# A nanobody against the aromatic face of a cold-shock protein

The target was a bacterial cold-shock protein, from a family known for binding single-stranded nucleic acids. The site was a sheet of exposed aromatic side chains, bordered by charged residues and loops.

Target sequence: MAERETGTVKWFNAGKGYGFIERDNGEGDVFVHYSAINGAGFKTLDEGQRVEFDVVESDKGPQAQDVEALGESVTSFSTGPEDSEEIFSDDTDSVF

Starting nanobody (VHH): EVQLVESGGGLVQAGGSLRLSCVASGITLEDNFTAWYRQPPGNERDWVATIVRENILYADSVKGRFTVSRDNAKNTLYLQMNSLEPEDTATYYCWDYDDDIWGQGTLVTVSS

The two are predicted to dock like this:
Amino acid sequence: MAERETGTVKWFNAGKGYGFIERDNGEGDVFVHYSAINGAGFKTLDEGQRVEFDVVESDKGPQAQDVEALGESVTSFSTGPEDSEEIFSDDTDSVF
Amino acid sequence: EVQLVESGGGLVQAGGSLRLSCVASGITLEDNFTAWYRQPPGNERDWVATIVRENILYADSVKGRFTVSRDNAKNTLYLQMNSLEPEDTATYYCWDYDDDIWGQGTLVTVSS
């Protein structure tokens, strides 16, 4: 069986396309590039996001690979729509 | 013109200390991914340490002996090398990942 590391995103700069993950195993932080994030679309991570990943050695030190979010970010779709769904409902009812 | 210039290398006896500097011009280092590398004679270039914002990482071979820092006012990276060993002999380079710019290197020779 394969065991991946887990950790928590310390920060990720979407404009630069990289950030750092604090590793749960106490071996410090690990660099993550956006290309290592699994998923479709614009790949980014949120501060505090729980993730799982492999660590590989690289010419920049240890890097995270195959980074998978452990739990959805709330930005994709909101389940608490009190702030905005009313406006959308008005527009939808004008549909033909 | 954009460049990184290392200095502070030289000959030192084992157990000694040196402080390397990497001065940037034409770019600002403050929020960039910046790092020190070294190339031992006849060998591949090896990662030594990284500093980006508040994150600092070291290669296992230098932990506890080397300290990287950045002086934003002087736009300069530093590498404080203590308890030097002959195996630390190398040309030391600084690198700015964000701009993909390398310095020319500074030679450190540690004699036993």
């Amino acid at each position: 069986m394969a065991e991946r590391e887990t950790g928590t995103v310390k920060w990720f700069n979407a404009g630069k396309g990289y950030g750092f993950i604090e590793r749960d195993n106490g071996e410090g932080d690990v660099f993550v590039h956006y290309s290592a994030i699994n998923g479709a679309g614009f790949k980014t991570l949120d501060e505090g996001q729980r993730v799982e990943f492999d660590v590989v050695e690289s010419d920049k030190g240890p890097q995270a690979q195959d980074v998978e979010a452990l739990g959805e970010s709330v930005t994709s779709f909101s389940t608490g729509p009190e702030d905005s769904e009313e406006i959308f409902s008005d527009d939808t009812d004008s549909v033909f | 013109e954009v460049q990184l210039v290392e200095s502070g290398g030289g000959l030192v006896q084992a157990g000694g200390s040196l402080r390397l500097s990497c001065v940037a011009s034409g770019i600002t280092l403050e929020d960039n991914f910046t790092a020190w590398y070294r190339q031992p004679p006849g060998n591949e270039r090896d990662w030594v340490a990284t500093i980006v914002r508040e994150n600092i990482l070291y290669a296992d071979s230098v932990k506890g002996r080397f300290t990287v820092s950045r002086d934003n006012a002087k736009n300069t990276l530093y590498l404080q090398m203590n308890s030097l060993e002959p195996e630390d002999t190398a040309t030391y380079y600084c690198w700015d990942y964000d701009d993909d710019i390398w310095g020319q290197g500074t030679l450190v020779t540690v004699s036993s």

Every structure and effect described here was predicted, and none rests on a binding measurement.

In the starting model, the binder's CDR1 and CDR3 loops met target Lys16 and Tyr18, while CDR2 covered target Trp11, Phe20 and Asp29. Binder Tyr37, Trp47 and Trp95 lay along the target segment from Asp59 to Pro62. All mutations below were made in the binder, and the partners they touched belong to the target.

## The CDR loops over the aromatic sheet

The first variant combined N55W and L57Y. Asn55 had hydrogen-bonded to target Trp11 and Asp29, and Leu57 had rested on target Phe20 and Asp29. The pair was predicted to be strongly deleterious. No reliable complex emerged, perhaps because two large rings could not fit against the sheet.

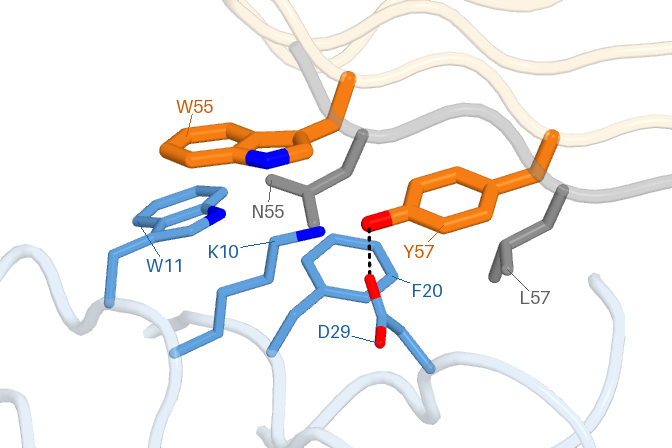
N55W and L57Y near target Trp11, Phe20 and Asp29, with old side chains gray, new ones orange and target residues blue. In every panel, a dashed line is a polar contact in that particular model; the description keeps to bonds found in a majority of the models.

D31Y, N55Y and Y97D again replaced Asn55, along with Asp31, whose backbone bonded to target Lys16, and Tyr97, which lay against target Tyr18 and Lys60. The result was a large predicted loss. The binder could not be placed with confidence, so the cause remained open.

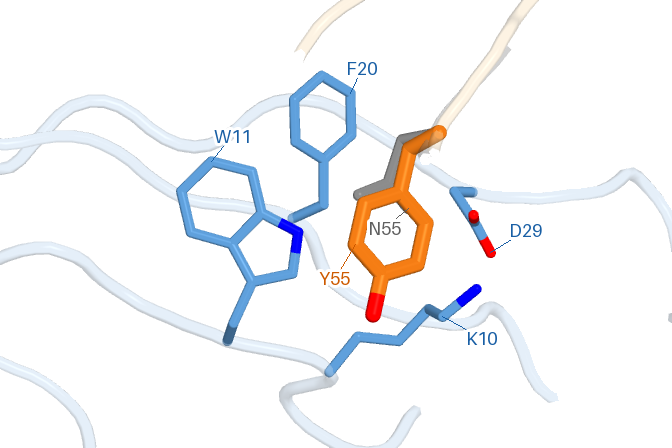
N55Y, overlaid on the earlier design's pose, near target Trp11, Phe20 and Asp29.

F33A and R53Y came next. Phe33 had touched target Tyr18 and Phe31, and Arg53 had leaned on target Trp11. This variant was a poorer predicted binder than the start. Tyr53 still met Trp11, and Ala33 kept a backbone hydrogen bond to Tyr18 but no longer reached Phe31. A methyl group may have covered too little of the aromatic surface.

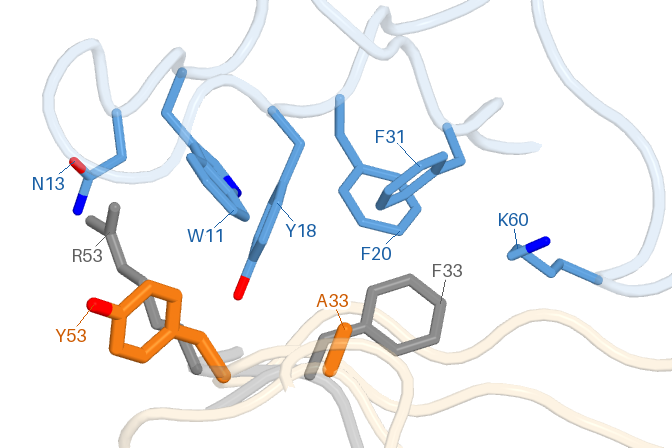
F33A and R53Y with target Trp11, Tyr18, Phe20 and Phe31.

F33W, R53G and D98I changed the same two positions plus Asp98, which had formed a salt bridge with target Lys16 and a hydrogen bond with target Tyr18. They were predicted to be severely damaging, and left no dependable binding mode. Isoleucine can make neither polar interaction, though its share of the loss could not be separated.

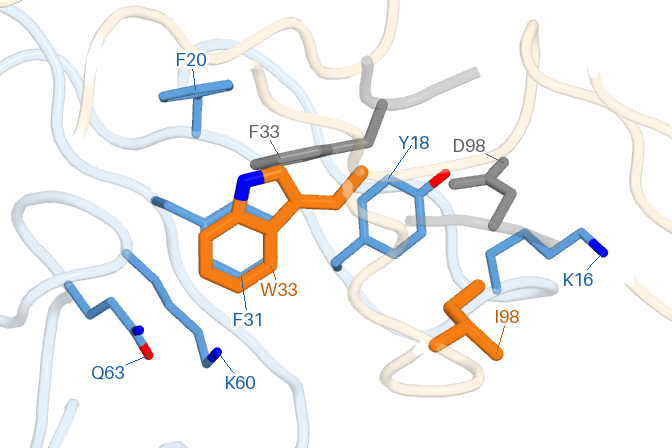
F33W and D98I with target Lys16, Tyr18, Phe20 and Phe31.

D31W, F33S and Y97R altered the backbone partner of target Lys16 and both binder rings that touched target Tyr18. Predicted binding fell steeply. The geometry was uncertain, but exchanging two rings for polar side chains plausibly removed much of the nonpolar contact.

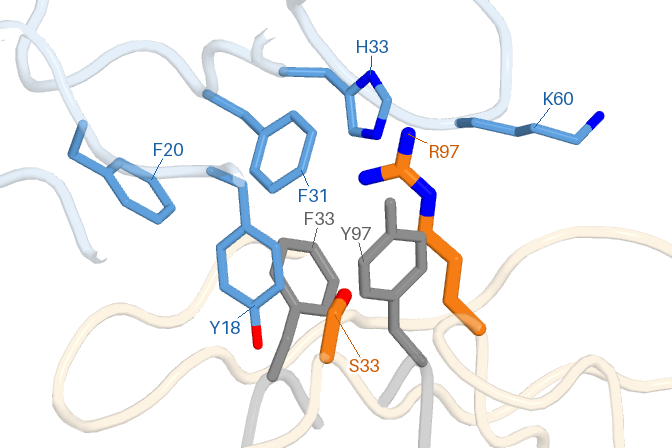
F33S and Y97R with target Tyr18, Phe31 and Lys60.

F33L, V52A and N55T changed Phe33, over target Tyr18 and Phe31, together with Val52 and Asn55, both against target Trp11 and Phe20. The combination was predicted to be beneficial and became the best design so far, carrying all three mutations forward.

Leu33 reached target Phe20 as well as Tyr18 and Phe31, and Ala52 retained both of valine's partners. Thr55 kept the hydrogen bond to target Trp11 and lay against Phe20 and Asp29, no longer bonding to the latter. Binder Tyr37 and Tyr97 lost their packing with target Asp59 and Lys60, respectively. Compact side chains may have settled more easily among the target's rings, but no single mutation could be credited.

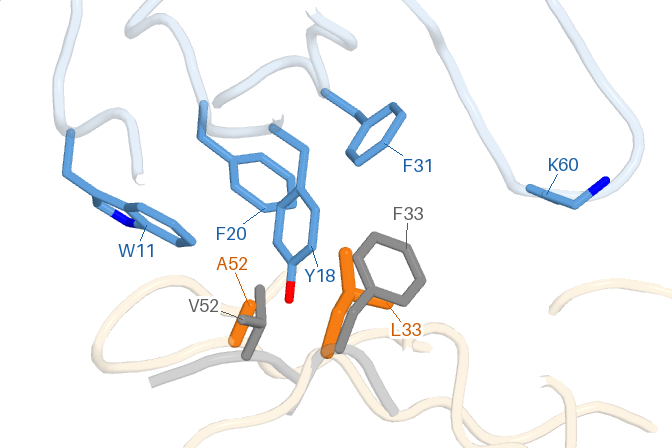
F33L and V52A with target Trp11, Tyr18, Phe20 and Phe31.

## The rim at target Lys16 and Tyr18

On this new background, D31F, R53Y and D98G replaced both aspartates beside target Lys16 and the arginine on target Trp11. The variant was a far poorer predicted binder, with no trustworthy docked position. Removing the Asp98 carboxylate was one likely contributor.

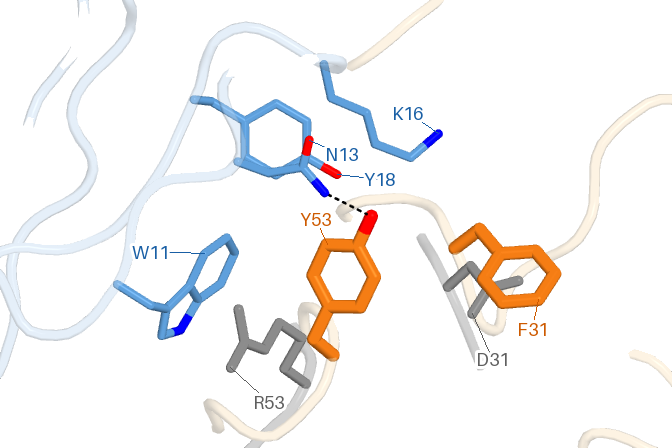
R53Y and D31F with target Trp11, Lys16 and Tyr18.

L33G, R53W and Y97L affected Leu33 on the central rings, Arg53 on target Trp11, and Tyr97, which by then rested on target Tyr18 and Phe31. A large predicted loss followed. Gly33 retained only its backbone bond, Trp53 found no stable partner, and Leu97 merely grazed Phe31. Binder Asn32 also lost its bond to target Lys16. Thinner coverage of the aromatic face probably explained the result.

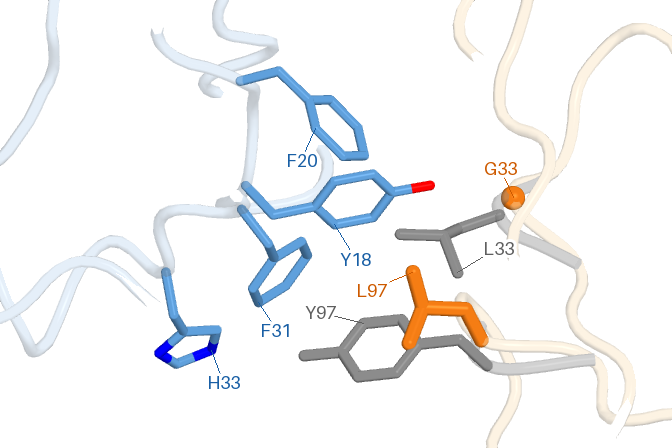
L33G and Y97L with target Tyr18, Phe20 and Phe31.

D31E and D98T lengthened the residue whose backbone bonded to target Lys16 and replaced that lysine's salt-bridge partner. Together they were predicted to be deleterious. Glu31 preserved the backbone bond, whereas Thr98 made no lasting contact. This pointed toward position 98, where a neutral threonine cannot pair with lysine's positive charge.

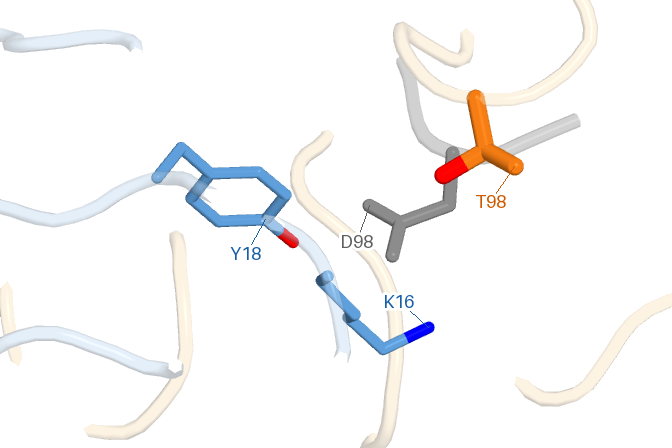
D98T beside target Lys16 and Tyr18.

## The two flanks, at target Lys16 and Asp29

N32V and L57D changed Asn32, a hydrogen-bond partner of target Lys16, and Leu57, on target Phe20 and Asp29. The predicted effect was highly damaging, and no convincing complex formed. Valine lacks a polar side chain, and Asp57 would probably have been repelled by the target's aspartate.

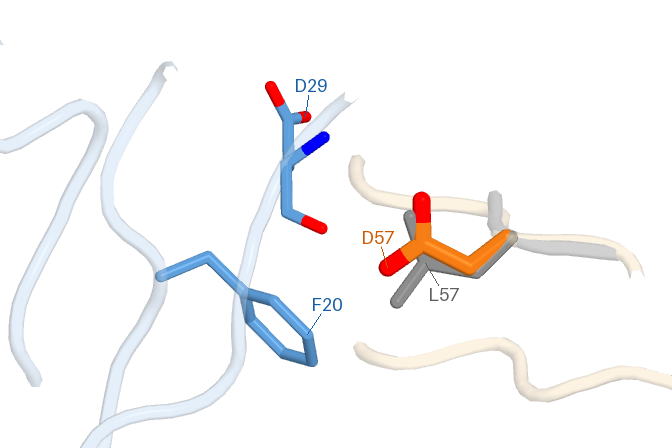
L57D, overlaid on the earlier design's pose, near target Phe20 and Asp29.

N32S, Y97K and D98R replaced two partners of target Lys16 and the ring against target Tyr18 and Phe31. This produced a much poorer predicted binder, whose orientation was unresolved. Two new positive charges near Lys16 could have turned attraction into repulsion.

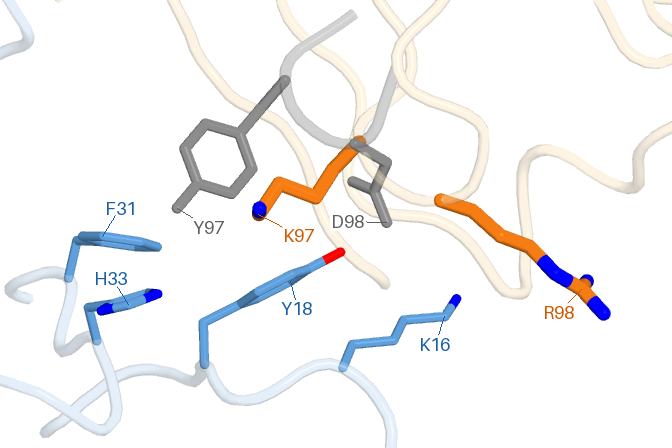
D98R and Y97K with target Lys16, Tyr18 and Phe31.

A52G and Y97F removed a methyl group from the residue touching target Trp11 and Phe20, and a hydroxyl from the one touching target Tyr18 and Phe31. They were predicted to be strongly deleterious. With no reliable structure, contacts could not explain so large an effect, although glycine may have loosened CDR2.

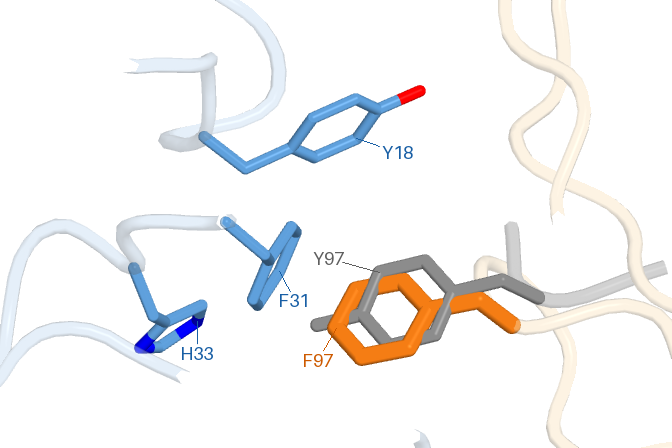
Y97F with target Tyr18, Phe31 and His33.

## Around target Phe20

L33G, T55I and L57F changed three residues that touched target Phe20, of which Thr55 also bonded to target Trp11. The predicted loss was large, and the binding mode undefined. The missing leucine at 33, the missing hydroxyl at 55 and the added bulk at 57 were all possible causes.

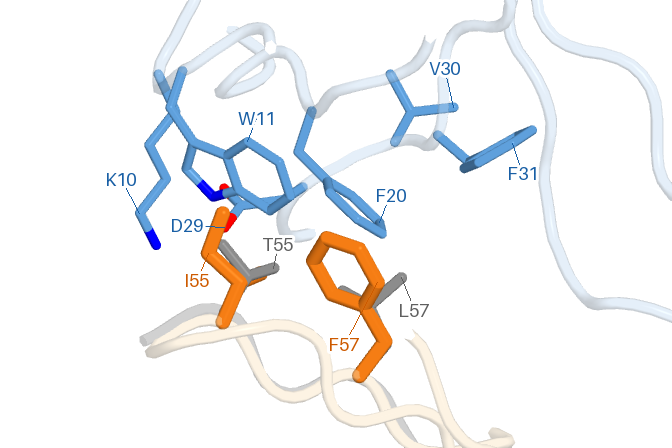
T55I and L57F, overlaid on the earlier design's pose, near target Trp11, Phe20 and Asp29.

L57H and Y97T replaced the leucine on target Phe20 and Asp29 and the tyrosine on target Tyr18 and Phe31. These were predicted to be very damaging. No arrangement was well supported, but histidine's polarity and threonine's short reach may both have suited the aromatic surface poorly.

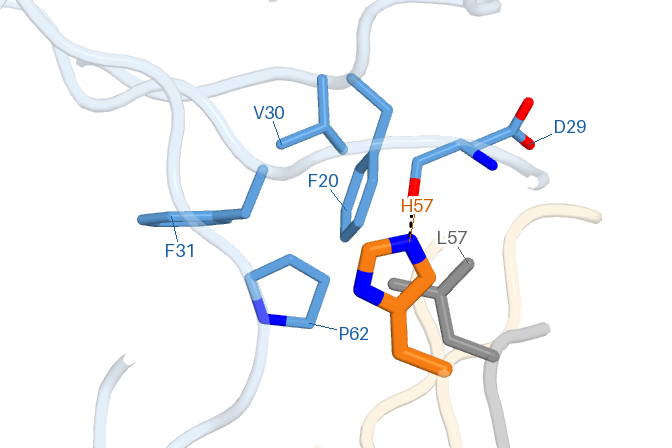
L57H with target Phe20, Asp29 and Phe31.

T34I and L57V changed Thr34, which had no persistent target contact, and shortened the leucine on target Phe20 and Asp29. This was a predicted gain, and both mutations joined the best design so far. Val57 kept both partners, Ile34 still made no stable contact, and binder Ala52 no longer touched target Phe20. The contacts did not explain the improvement. Both new residues are β-branched and hydrophobic, and might have steadied the binder's own strands.

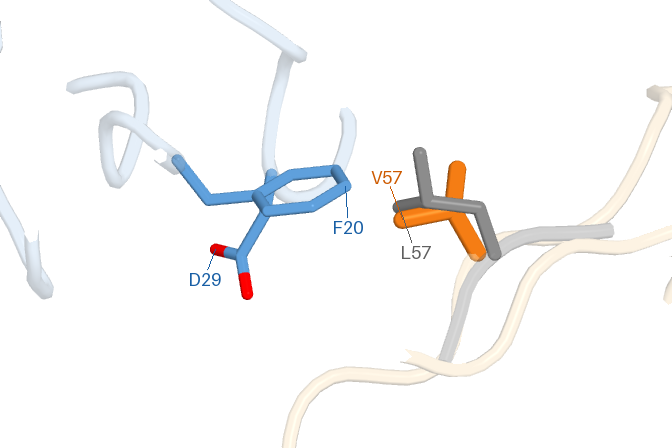
L57V beside target Phe20 and Asp29.

## Across the sheet, from target Trp11 to Phe31

D31V and L33F changed the backbone partner of target Lys16 and restored phenylalanine where leucine spanned target Tyr18, Phe20 and Phe31. The variant was a poorer predicted binder than the best design so far. Val31 kept its backbone bond. Phe33 touched the same rings but lost the backbone bond to Tyr18, and binder Tyr97 lost contact with target Phe31. The bulkier residue may have pushed the surfaces apart in this background.

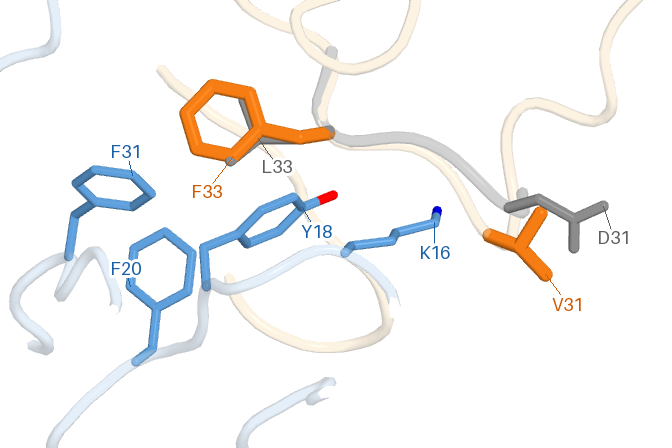
L33F and D31V with target Lys16, Tyr18, Phe20 and Phe31.

A52Y and R53G replaced two neighbors that rested on target Trp11. They were predicted to be severely deleterious. Tyr52 touched target Trp11 and Tyr18 and bonded to target Asn13, while Gly53 lost steady contact. Meanwhile, binder Asn32 and Leu33 lost their hydrogen bonds to target Lys16 and Tyr18. The tyrosine seemed to have gained its contacts at the expense of CDR1.

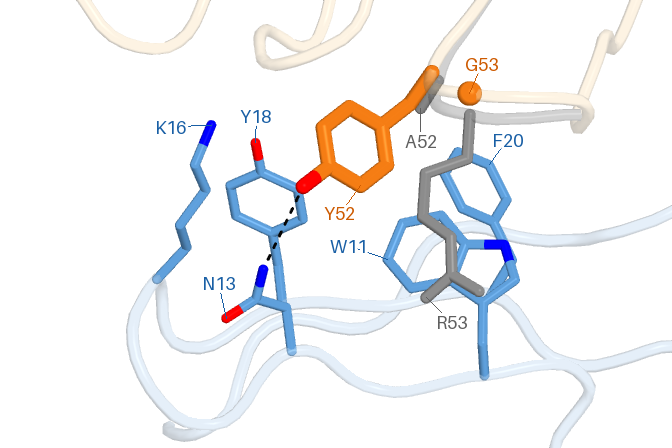
A52Y and R53G with target Trp11, Asn13 and Tyr18.

L33A, R53L and V57L altered the leucine over the central rings, the arginine on target Trp11 and the valine on target Phe20 and Asp29. The outcome was a predicted loss. Leu53 and Leu57 kept their predecessors' partners, but Ala33 gave up target Phe20 and Phe31. As before, alanine looked too short, though reversing L57V may also have mattered.

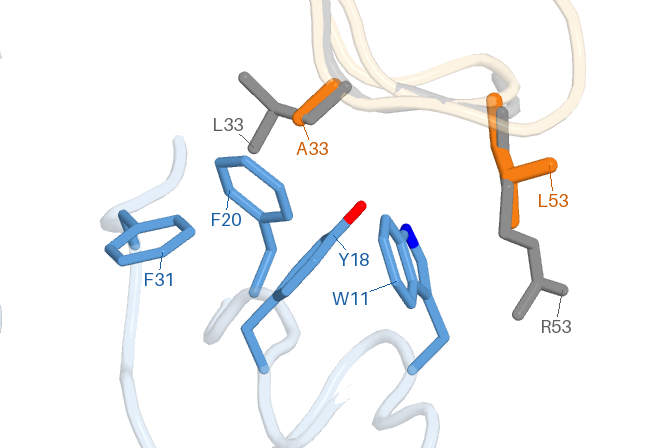
L33A and R53L with target Trp11, Tyr18, Phe20 and Phe31.

## The margins of CDR1 and CDR3

L29I and D99N changed binder Leu29 and Asp99, neither of which consistently touched the target. The pair was predicted to be neutral and was not carried forward. The new residues made no stable contact either, as might be expected of conservative changes outside the interface.

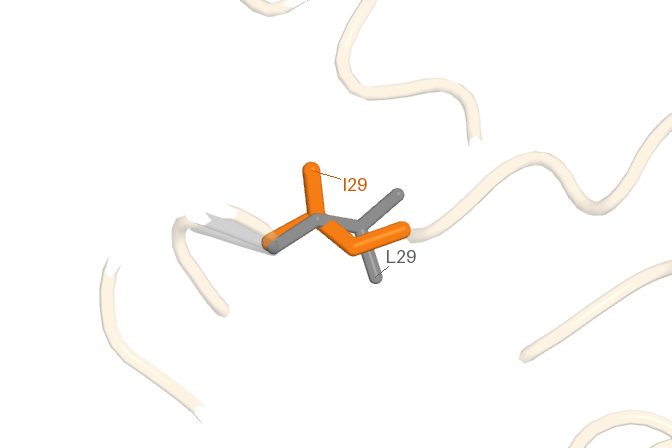
L29I, with no target residue close enough to be drawn.

## The interface as a whole

The best design overall carried F33L, T34I, V52A, N55T and L57V. It was a far better predicted binder than the start, with a confidently modeled interface.

Final sequence: EVQLVESGGGLVQAGGSLRLSCVASGITLEDNLIAWYRQPPGNERDWVATIARETIVYADSVKGRFTVSRDNAKNTLYLQMNSLEPEDTATYYCWDYDDDIWGQGTLVTVSS

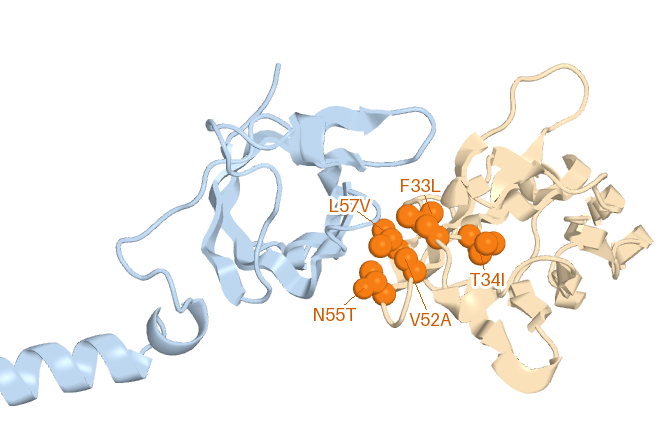
The final complex, with the target pale blue, the binder pale orange and side chains that differ from the start as orange spheres.

The predictions favored compact side chains over the target's aromatic face. At binder position 33, leucine spanned target Tyr18, Phe20 and Phe31 while keeping its backbone hydrogen bond. In CDR2, they favored small Ala52 and hydrogen-bonding Thr55 beside target Trp11, with Arg53 alongside, and aliphatic Val57 over target Phe20. These preferences, like that for binder Ile34, came from combined mutations.

At the rim, the favored designs kept binder Asp98 as an acidic partner for target Lys16 and Tyr18, supported by binder Asn32 and the backbone of Asp31. They also kept the aromatic Tyr97 against the target's rings. Binder Tyr37, Trp47 and Trp95 held the target's Asp59 to Pro62 segment but were never varied.

The predictions disfavored combinations that put large rings at binder positions 52, 55 or 57, cut position 33 down to a very small residue, replaced Tyr97 or removed the charge of Asp98. They also argued against placing like charges beside target Lys16 or Asp29.